User: This site poses a mixed problem: oily and aromatic side chains lie beside charged ones and a strand whose backbone can still pair. A binder must cover the grease without stranding the polar groups. The target is a thioesterase superfamily protein from Thermoproteaceae, and the binder is a 90-residue miniprotein.
Target sequence: MGVIYFARYFVYADEAITSFMKERDIDIVKLEKEGIYFAVASAHCDYEKPIKYSDNCLVKVQVSRIGNTSVTFNFEIMANNEVVANGYIVYVLIDKEGKKKQLPGEIRKSLVKS
Starting binder: GESPEDVLELLEKGKIEVLPPKGYEPGEFQIMAEVLEKYQKEVIELLRKVRDGEKEASVEVSFKGERYRITAIYDKEKKRYIIRFERLEN

Here is the predicted structure of the unmutated complex.
């Protein structure tokens, strides 16, 4: 484990977002078998406080924007009941050739339900 | 050093944005994280260079048989550090 925590936080956020989508019946593995991929278009992380490597972290995620071919998730990393980092990841839907695809209506509907 | 406090000192100048490789390959985010962690000393040095006035700094590294370029830029308009991660072709 290194001191470049922002890379680790993006992995944690990505994992939390995957779980968020699975809870809403968006199964990324199934979509990939159908030739539909969520690709990371950009990611941003602001560090608020240092944490020790051994601290337990909680990741909170929420949908912040739904575009035509993209979805943005905000995330917060919490340790010891304090926000230690926050940021966002932008995903774009693409096919096998990397061409952008519109979000299917069912996926869009699933992303907005509470 | 290479402590969380060193990273926080960099963030006094701006927040960090990451640009993934062009082509949007599955799994690239995980690969990017692994490379940046392995070469964290180099990444911190790139960020220090652009914090201290260089317009852009980069390094080429190898990971699992592939070559990558890591580029740091300080974007004055956005007041952000930008880390660009590129897989290099053979």
């Amino acid at each position: 484990m290194g001191v470049i925590y922002f890379a680790r936080y993006f992995v944690y956020a990505d994992e939390a977002i995957t779980s968020f989508m699975k809870e809403r019946d968006i199964d990324i593995v199934k979509l990939e078998k159908e030739g539909i991929y969520f690709a990371v278009a950009s990611a941003h992380c602001d560090y608020e406080k240092p944490i020790k490597y051994s601290d337990n972290c909680l990741v909170k995620v929420q949908v912040s924007r739904i575009g035509n071919t993209s979805v943005t998730f905000n995330f917060e990393i919490m340790a010891n009941n304090e926000v230690v980092a926050n940021g966002y990841i932008v995903y774009v839907l693409i096919d096998k050739e990397g061409k952008k695809k519109q979000l299917p209506g069912e996926i869009r509907k699933s992303l907005v339900k509470s | 050093g290479e402590s969380p406090e060193d990273v926080l000192e960099l963030l006094e100048k701006g927040k960090i944005e990451v640009l993934p490789p062009k082509g949007y390959e599955p799994g690239e985010f995980q690969i990017m994280a692994e490379v940046l962690e392995k070469y964290q000393k180099e990444v911190i040095e790139l960020l220090r260079k652009v914090r201290d006035g260089e317009k852009e700094a980069s390094v080429e590294v190898s990971f699992k048989g592939e070559r990558y370029r890591i580029t740091a830029i300080y974007d004055k308009e956005k007041k952000r550090y930008i880390i660009r991660f590129e897989r290099l072709e053979n």
How should I read the steps that follow?

Reply: Each step is compared with the parent, meaning the best design so far. Nothing here was measured in a laboratory: the structures and the effects alike come from a structure prediction model.

User: The first step combines I16V in strand 1, P26L in a loop and E37D in helix 2. What happens?

Reply: The trio is predicted to be damaging, so the parent stays. In the parent, I16 packs on the target's F6, and E37 forms a salt bridge with the target's R8. V16 only grazes the target's C45 and Y47, D37 just reaches R8, and L26 adds a few loose touches. V and D are each one carbon shorter than what they replace, which may cost reach, but the three effects can't be separated.

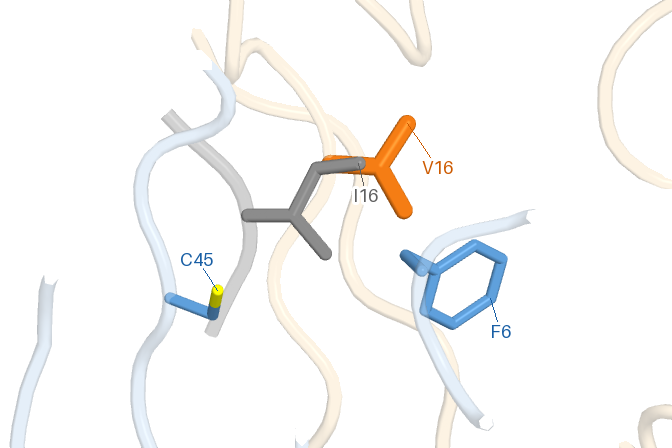
Close-up of I16V, with the old side chain gray, the new one orange and the target's F6 and C45 blue. Here and below, any dashes link polar atoms that lie close in one sampled model; the text follows the consensus of the predictions, so the two can differ.

User: Next come E37A in helix 2, plus R80G and I83L in strand 4. Does the parent change?

Reply: No, this combination is predicted to be neutral. A37 gives up the salt bridge with the target's R8, while L83 still packs on the target's F6, as I83 did. Position 80 has no steady target contact either way. Binder I44 also gains packing on the target's V3, which may help offset the lost charge pair.

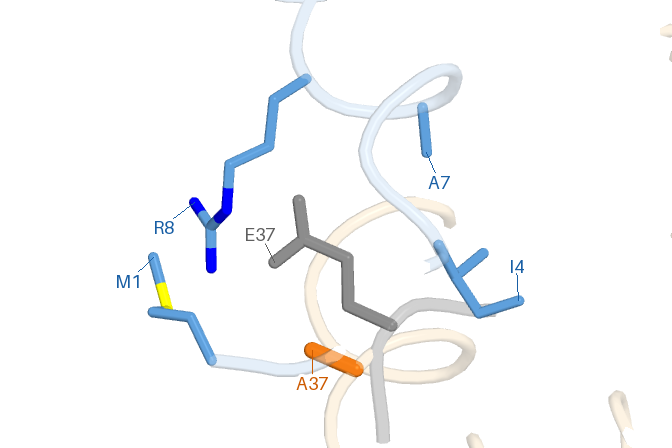
Close-up of E37A, with the target's M1, I4, A7 and R8.

User: What about Y24S, a single mutation in the loop after strand 1?

Reply: It is predicted to be tolerated, with no real change, and the parent is kept. Y24 makes only light contact with the target's A39, V40 and I94 in this pose, and S24 keeps a light touch on V40. With so little contact to begin with, there is probably little to lose.

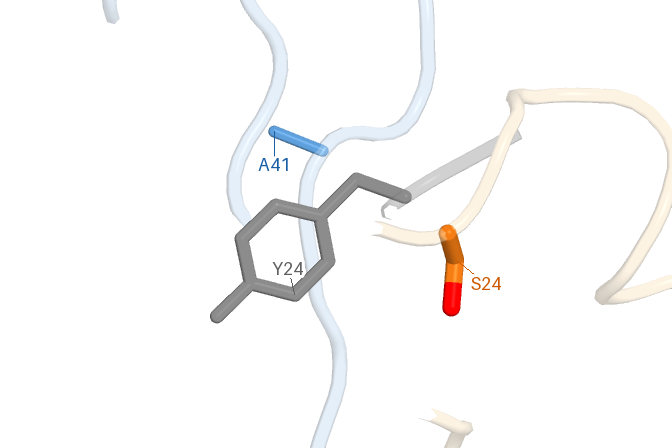
Close-up of Y24S, with the old binder laid onto the new pose and the target's A41 drawn.

User: Now A33L, in helix 2. How does it compare?

Reply: It is a far better predicted binder and becomes the new parent. A33 packs on the target's A7; L33 packs on F10 and V11 instead, and the pose shifts. K13 and G14 now pair backbone to backbone with the target's Y47, and Y24 packs on the target's K100, though F29 loses I89. The larger oily side chain likely covers more of the target's hydrophobic helix.

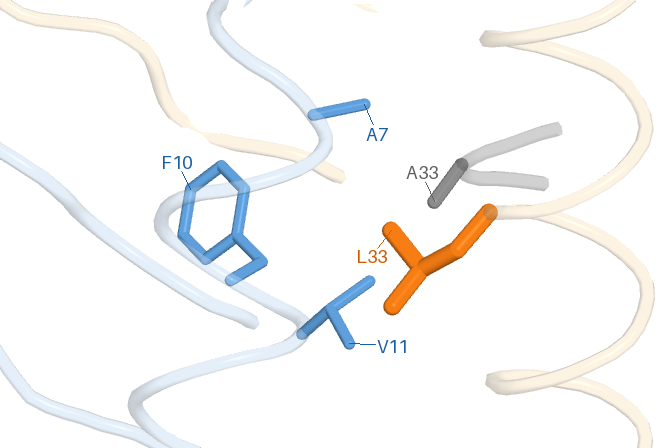
Close-up of A33L, with the target's A7, F10 and V11.

User: Q40T is next, in helix 3. What is its effect?

Reply: The predicted effect is negative, and the parent is retained. Both Q40 and T40 pack on the target's Y5. What disappears lies nearby: the hydrogen bond from L36's backbone to Y5, and K13's backbone pairing with Y47. The contacts don't show why a change at position 40 would disturb these.

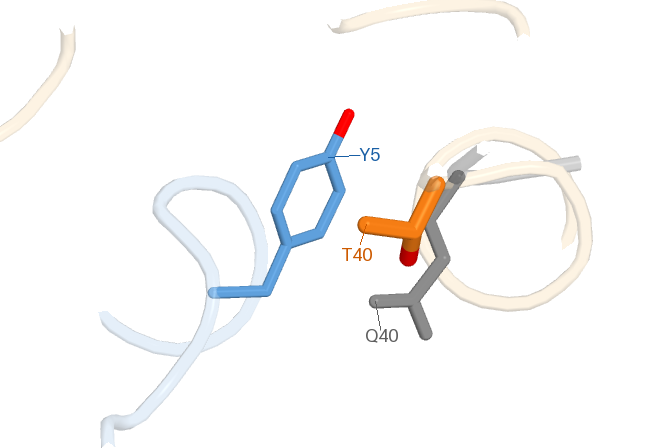
Close-up of Q40T, with the target's Y5.

User: The next step joins E17R in strand 1, P20A in a loop and Q40E in helix 3. Better or worse?

Reply: Much worse: the set is predicted to be strongly deleterious and is dropped. R17 does gain a salt bridge with the target's D46 and packs on H44. But A20 merely brushes A43 where P20 packed on V40, and E40 moves from Y5 to I4. The pose shifts, costing both backbone pairings with Y47 and Q30's hydrogen bond to D14. F29 and M32 gain packing on I89 and F10. One new charge pair apparently can't repay the rest, though no single mutation can be blamed.

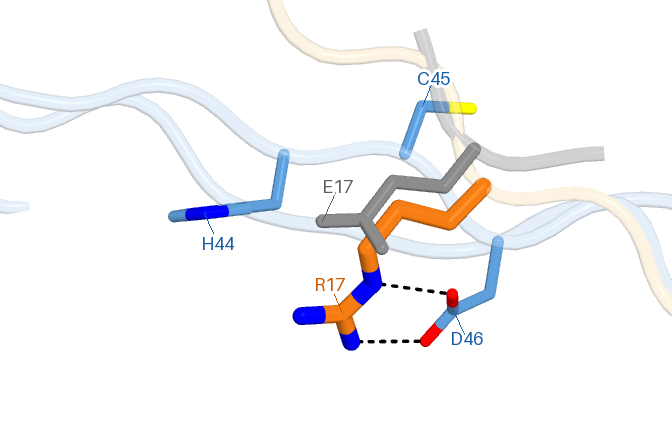
Close-up of E17R, with the old binder laid onto the new pose and the target's H44, C45 and D46.

User: Y24N returns to the loop after strand 1. What does it do to this parent?

Reply: It is predicted to be damaging, so Y24 stays. Since the pose shifted, Y24 packs on the target's A39, A41, V92, I94 and K100. N24 keeps only a faint touch on I94. A small polar side chain probably can't cover this mostly hydrophobic patch, whereas Y24S was tested when the tyrosine had little contact to give up.

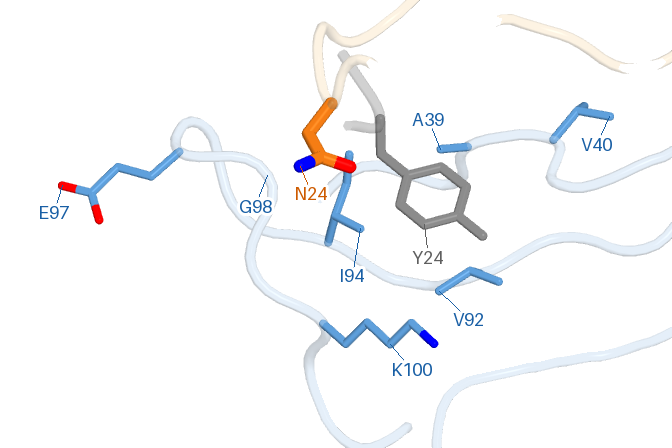
Close-up of Y24N, with the target's A39, V40, V92, I94, E97, G98 and K100.

User: Consider P4M in helix 1, K13T in the following loop and Q40V in helix 3, together. Are they an improvement?

Reply: They make a poorer predicted binder, and the parent stands. M4 trades the target's M1 for V3 and P50, and V40 still packs on Y5. Yet both backbone pairings with Y47 are gone, as are L11's packing on F6 and L36's backbone hydrogen bond to Y5. P20 gains A41 and E37 gains a hydrogen bond to Y53. Added grease seems not to make up for the losses, whichever mutation causes them.

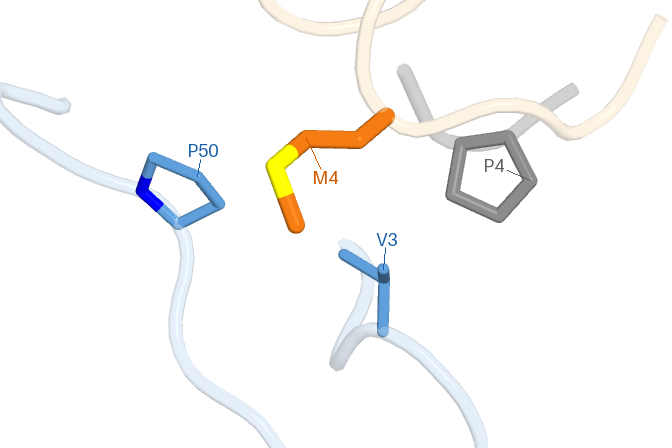
Close-up of P4M, with the old binder laid onto the new pose and the target's V3 and P50.

User: L11I, in helix 1, is the next mutation. Does this swap matter?

Reply: Yes, it is predicted to be beneficial and is carried forward. L11 and I11 both pack on the target's F6 and Y47. L36 gains packing on A7, while K13 loses its backbone pairing with Y47. The two side chains are equally large and oily, so the gain may come from shape, but the contacts explain it only partly.

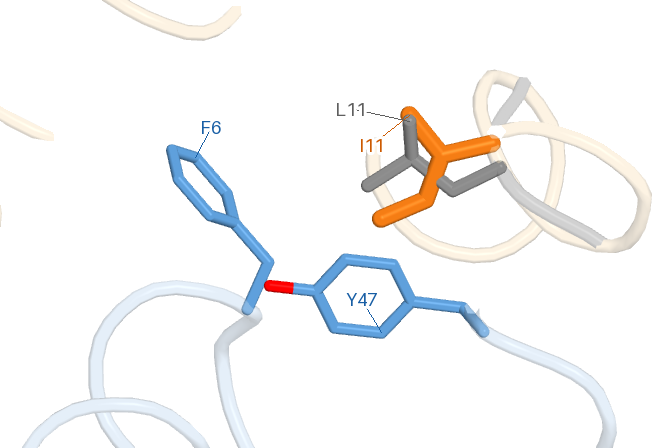
Close-up of L11I, with the target's F6 and Y47.

User: What of E5V in helix 1, Q40L in helix 3 and R80Y in strand 4, taken together?

Reply: The predicted effect is strongly negative, and the parent is unchanged. V5 packs on the target's V3, as E5 did, and L40 packs on F6 as well as Y5. Y80 packs on H44 but gives up R80's hydrogen bond to it. L36 loses both its backbone hydrogen bond to Y5 and its packing on A7. More hydrophobic contact evidently isn't enough here, and the three contributions remain tangled.

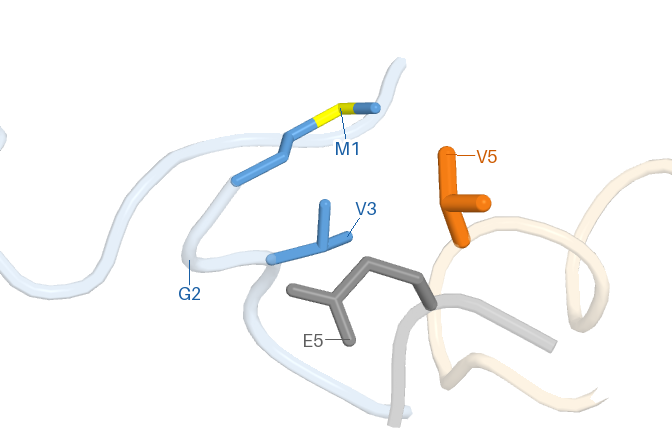
Close-up of E5V, with the target's M1, G2 and V3.

User: Next are E17L in strand 1, Y24F in the loop and R80E in strand 4. How do they fare?

Reply: As a group they are predicted to be advantageous, and all three enter the parent. L17 keeps the packing on the target's H44 but not E17's hydrogen bond. E80 holds the hydrogen bond to H44 that R80 had. F24 touches the same five residues as Y24. K15 gains packing on H44, while I11 loses Y47. F24 may suit its largely nonpolar surroundings by shedding a hydroxyl, but the step doesn't show which mutation helps.

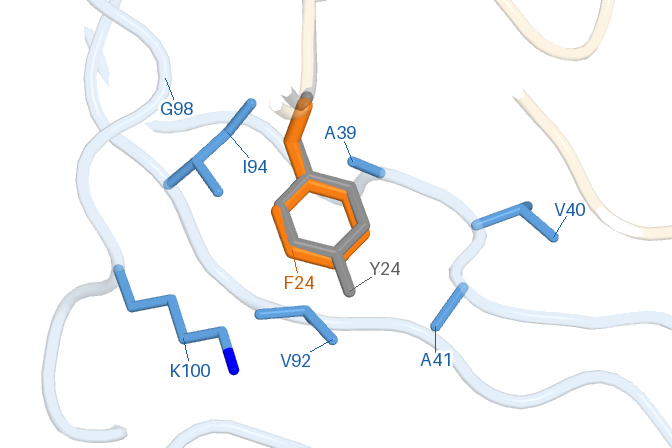
Close-up of Y24F, with the target's A39, V40, A41, V92, I94, G98 and K100.

User: Y74R sits in strand 3. What does it change?

Reply: It is predicted to be deleterious, and the parent keeps Y74. Neither side chain has steady contact with the target. The one recorded loss is elsewhere, where I44 no longer packs on the target's Y5. Any effect must be indirect, and the contacts don't reveal its route.

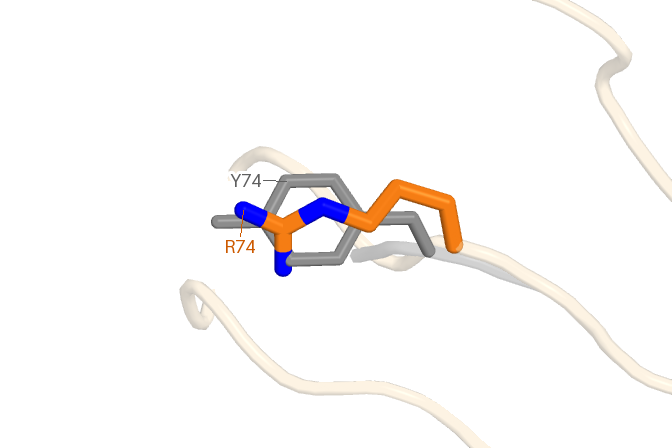
Close-up of Y74R, with no target residue near enough to draw.

User: Now E5F in helix 1, P21V in a loop and S62N in strand 2. Do they help?

Reply: No, the trio is predicted to be damaging and is set aside. F5 swaps packing on the target's V3 for a light touch on Y5. Positions 21 and 62 have no steady target contact before or after. Even so, P20 comes away from V40 and A41, and L36 from F6, while F29 gains D14. The step alone can't say which mutation is behind those losses.

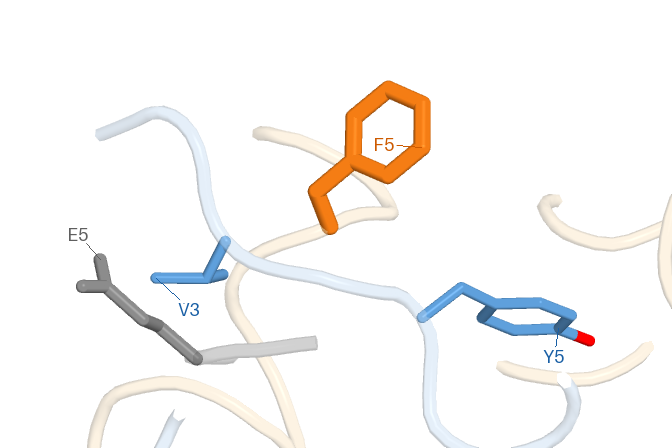
Close-up of E5F, with the old binder laid onto the new pose and the target's V3 and Y5.

User: I44K puts a lysine in helix 3. What is the prediction?

Reply: A much poorer predicted binder, so I44 remains. I44 packs on the target's Y5; with K44 the model no longer settles on a binding pose it trusts. A charged side chain is probably a bad fit for a spot that was filled by a greasy one.

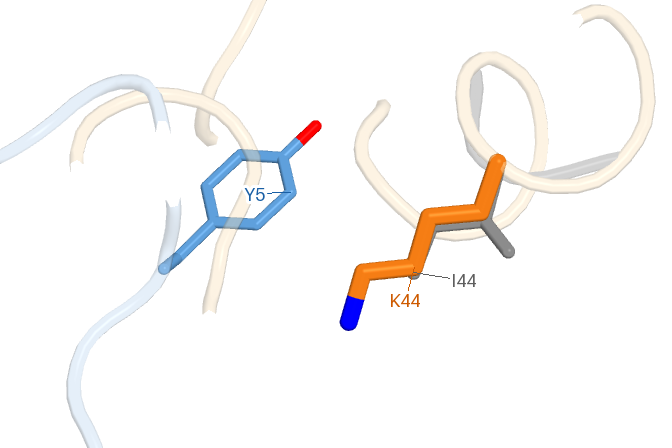
Close-up of I44K, with the variant laid onto the earlier design's pose and the target's Y5.

User: The next step combines I16G in strand 1 with P21V and G23L in the loop. What follows?

Reply: A large predicted loss, and the parent holds. I16 packs on the target's F6 and Y47 and pairs through its backbone with C45; G16 only skims H44, C45 and D46. G14's pairing with Y47 goes too, along with K15's packing on H44 and D46. L23 takes up A39, A41 and V92, and F24 shifts to V40, where it also pairs through its backbone. Glycine has no side chain to cover F6, which likely contributes, though the step is shared.

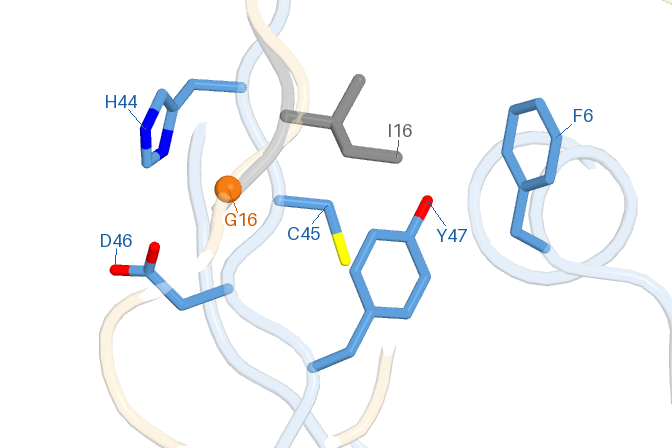
Close-up of I16G, with the target's F6, H44, C45, D46 and Y47.

User: P21V now stands alone in that loop. What does it do?

Reply: By itself it is predicted to be deleterious, and the parent stays. Neither P21 nor V21 has steady contact with the target, but P20 loses V40 and A41, and L36 loses F6. The same losses appeared when P21V came with E5F and S62N. Proline is more rigid than valine, so it may help hold the loop in place.

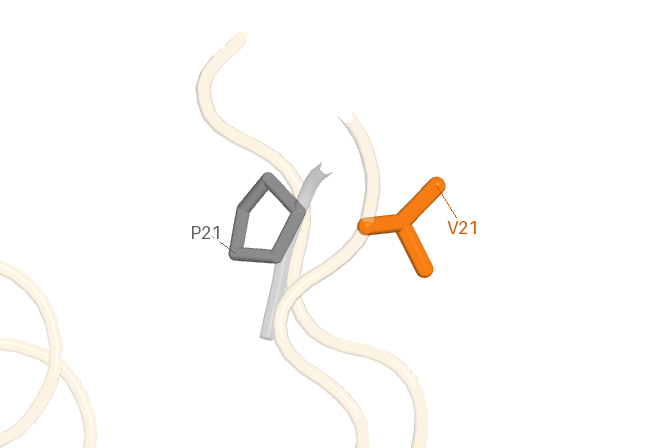
Close-up of P21V, with no target residue near enough to draw.

User: And L8K, in helix 1?

Reply: It is predicted to be damaging, and L8 is kept. L8 packs on the target's Y47 and P50; K8 keeps P50 but loses Y47. K15 also drops H44, and F24 drops V92. A charged chain is likely a poorer match for this greasy contact.

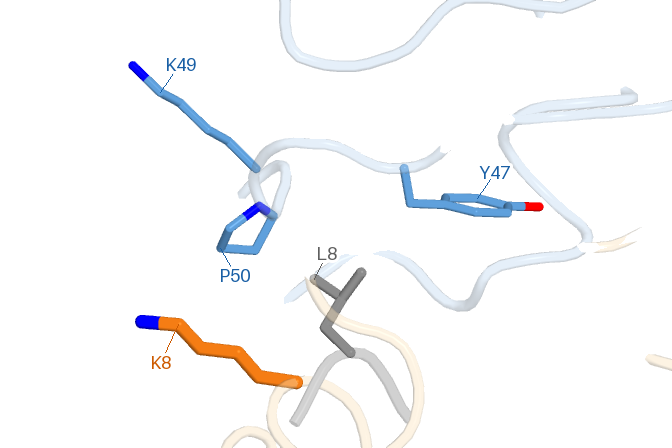
Close-up of L8K, with the target's Y47, K49 and P50.

User: Which design is best overall?

Reply: The parent that came out of the E17L, Y24F and R80E step. It also carries A33L and L11I, and it is a far better predicted binder than the start.
Final binder: GESPEDVLELIEKGKILVLPPKGFEPGEFQIMLEVLEKYQKEVIELLRKVRDGEKEASVEVSFKGERYRITAIYDKEKKEYIIRFERLEN

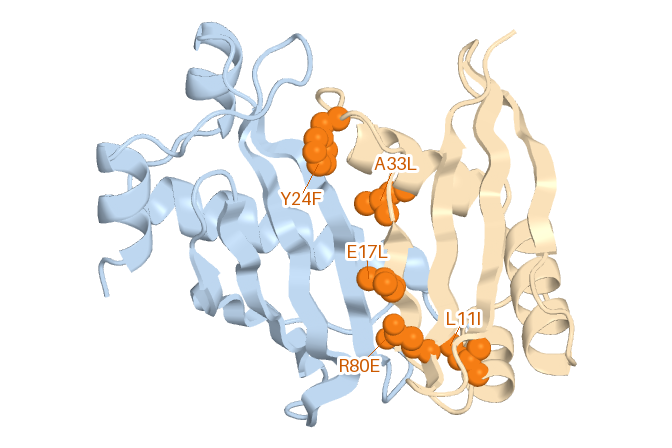
The whole final complex, target pale blue and binder pale orange, with side chains that differ from the start as orange spheres.

User: So what does this target want from a binder?

Reply: The predictions favor a greasy core around the target's F6, F10 and Y47. L33 shows the clearest gain, from a large aliphatic side chain on F10 and V11. I11 and L8 support the same core from helix 1, and I44 covers Y5; lysine is predicted to hurt at both 8 and 44. I16 appears to need its bulk against F6 and Y47, though V and G there were tested only in company.

Strand 1 should also keep its backbone pairing with the target's A43 and C45. Position 24 favors an aromatic ring against A39, A41, V92 and I94; asparagine is predicted to be poor there, and serine was neutral only before the ring had settled in.

Near H44, L17 with E80 is a promising pair, but their gain is shared with F24. Q40 is best left alone: threonine is predicted to hurt by itself, while E, V and L appeared only in losing groups. P21 deserves protection despite touching nothing. The salt bridge from E37 to R8 looks dispensable, since losing it came within a neutral step. Above all, avoid buying one new contact at the expense of the surrounding fit.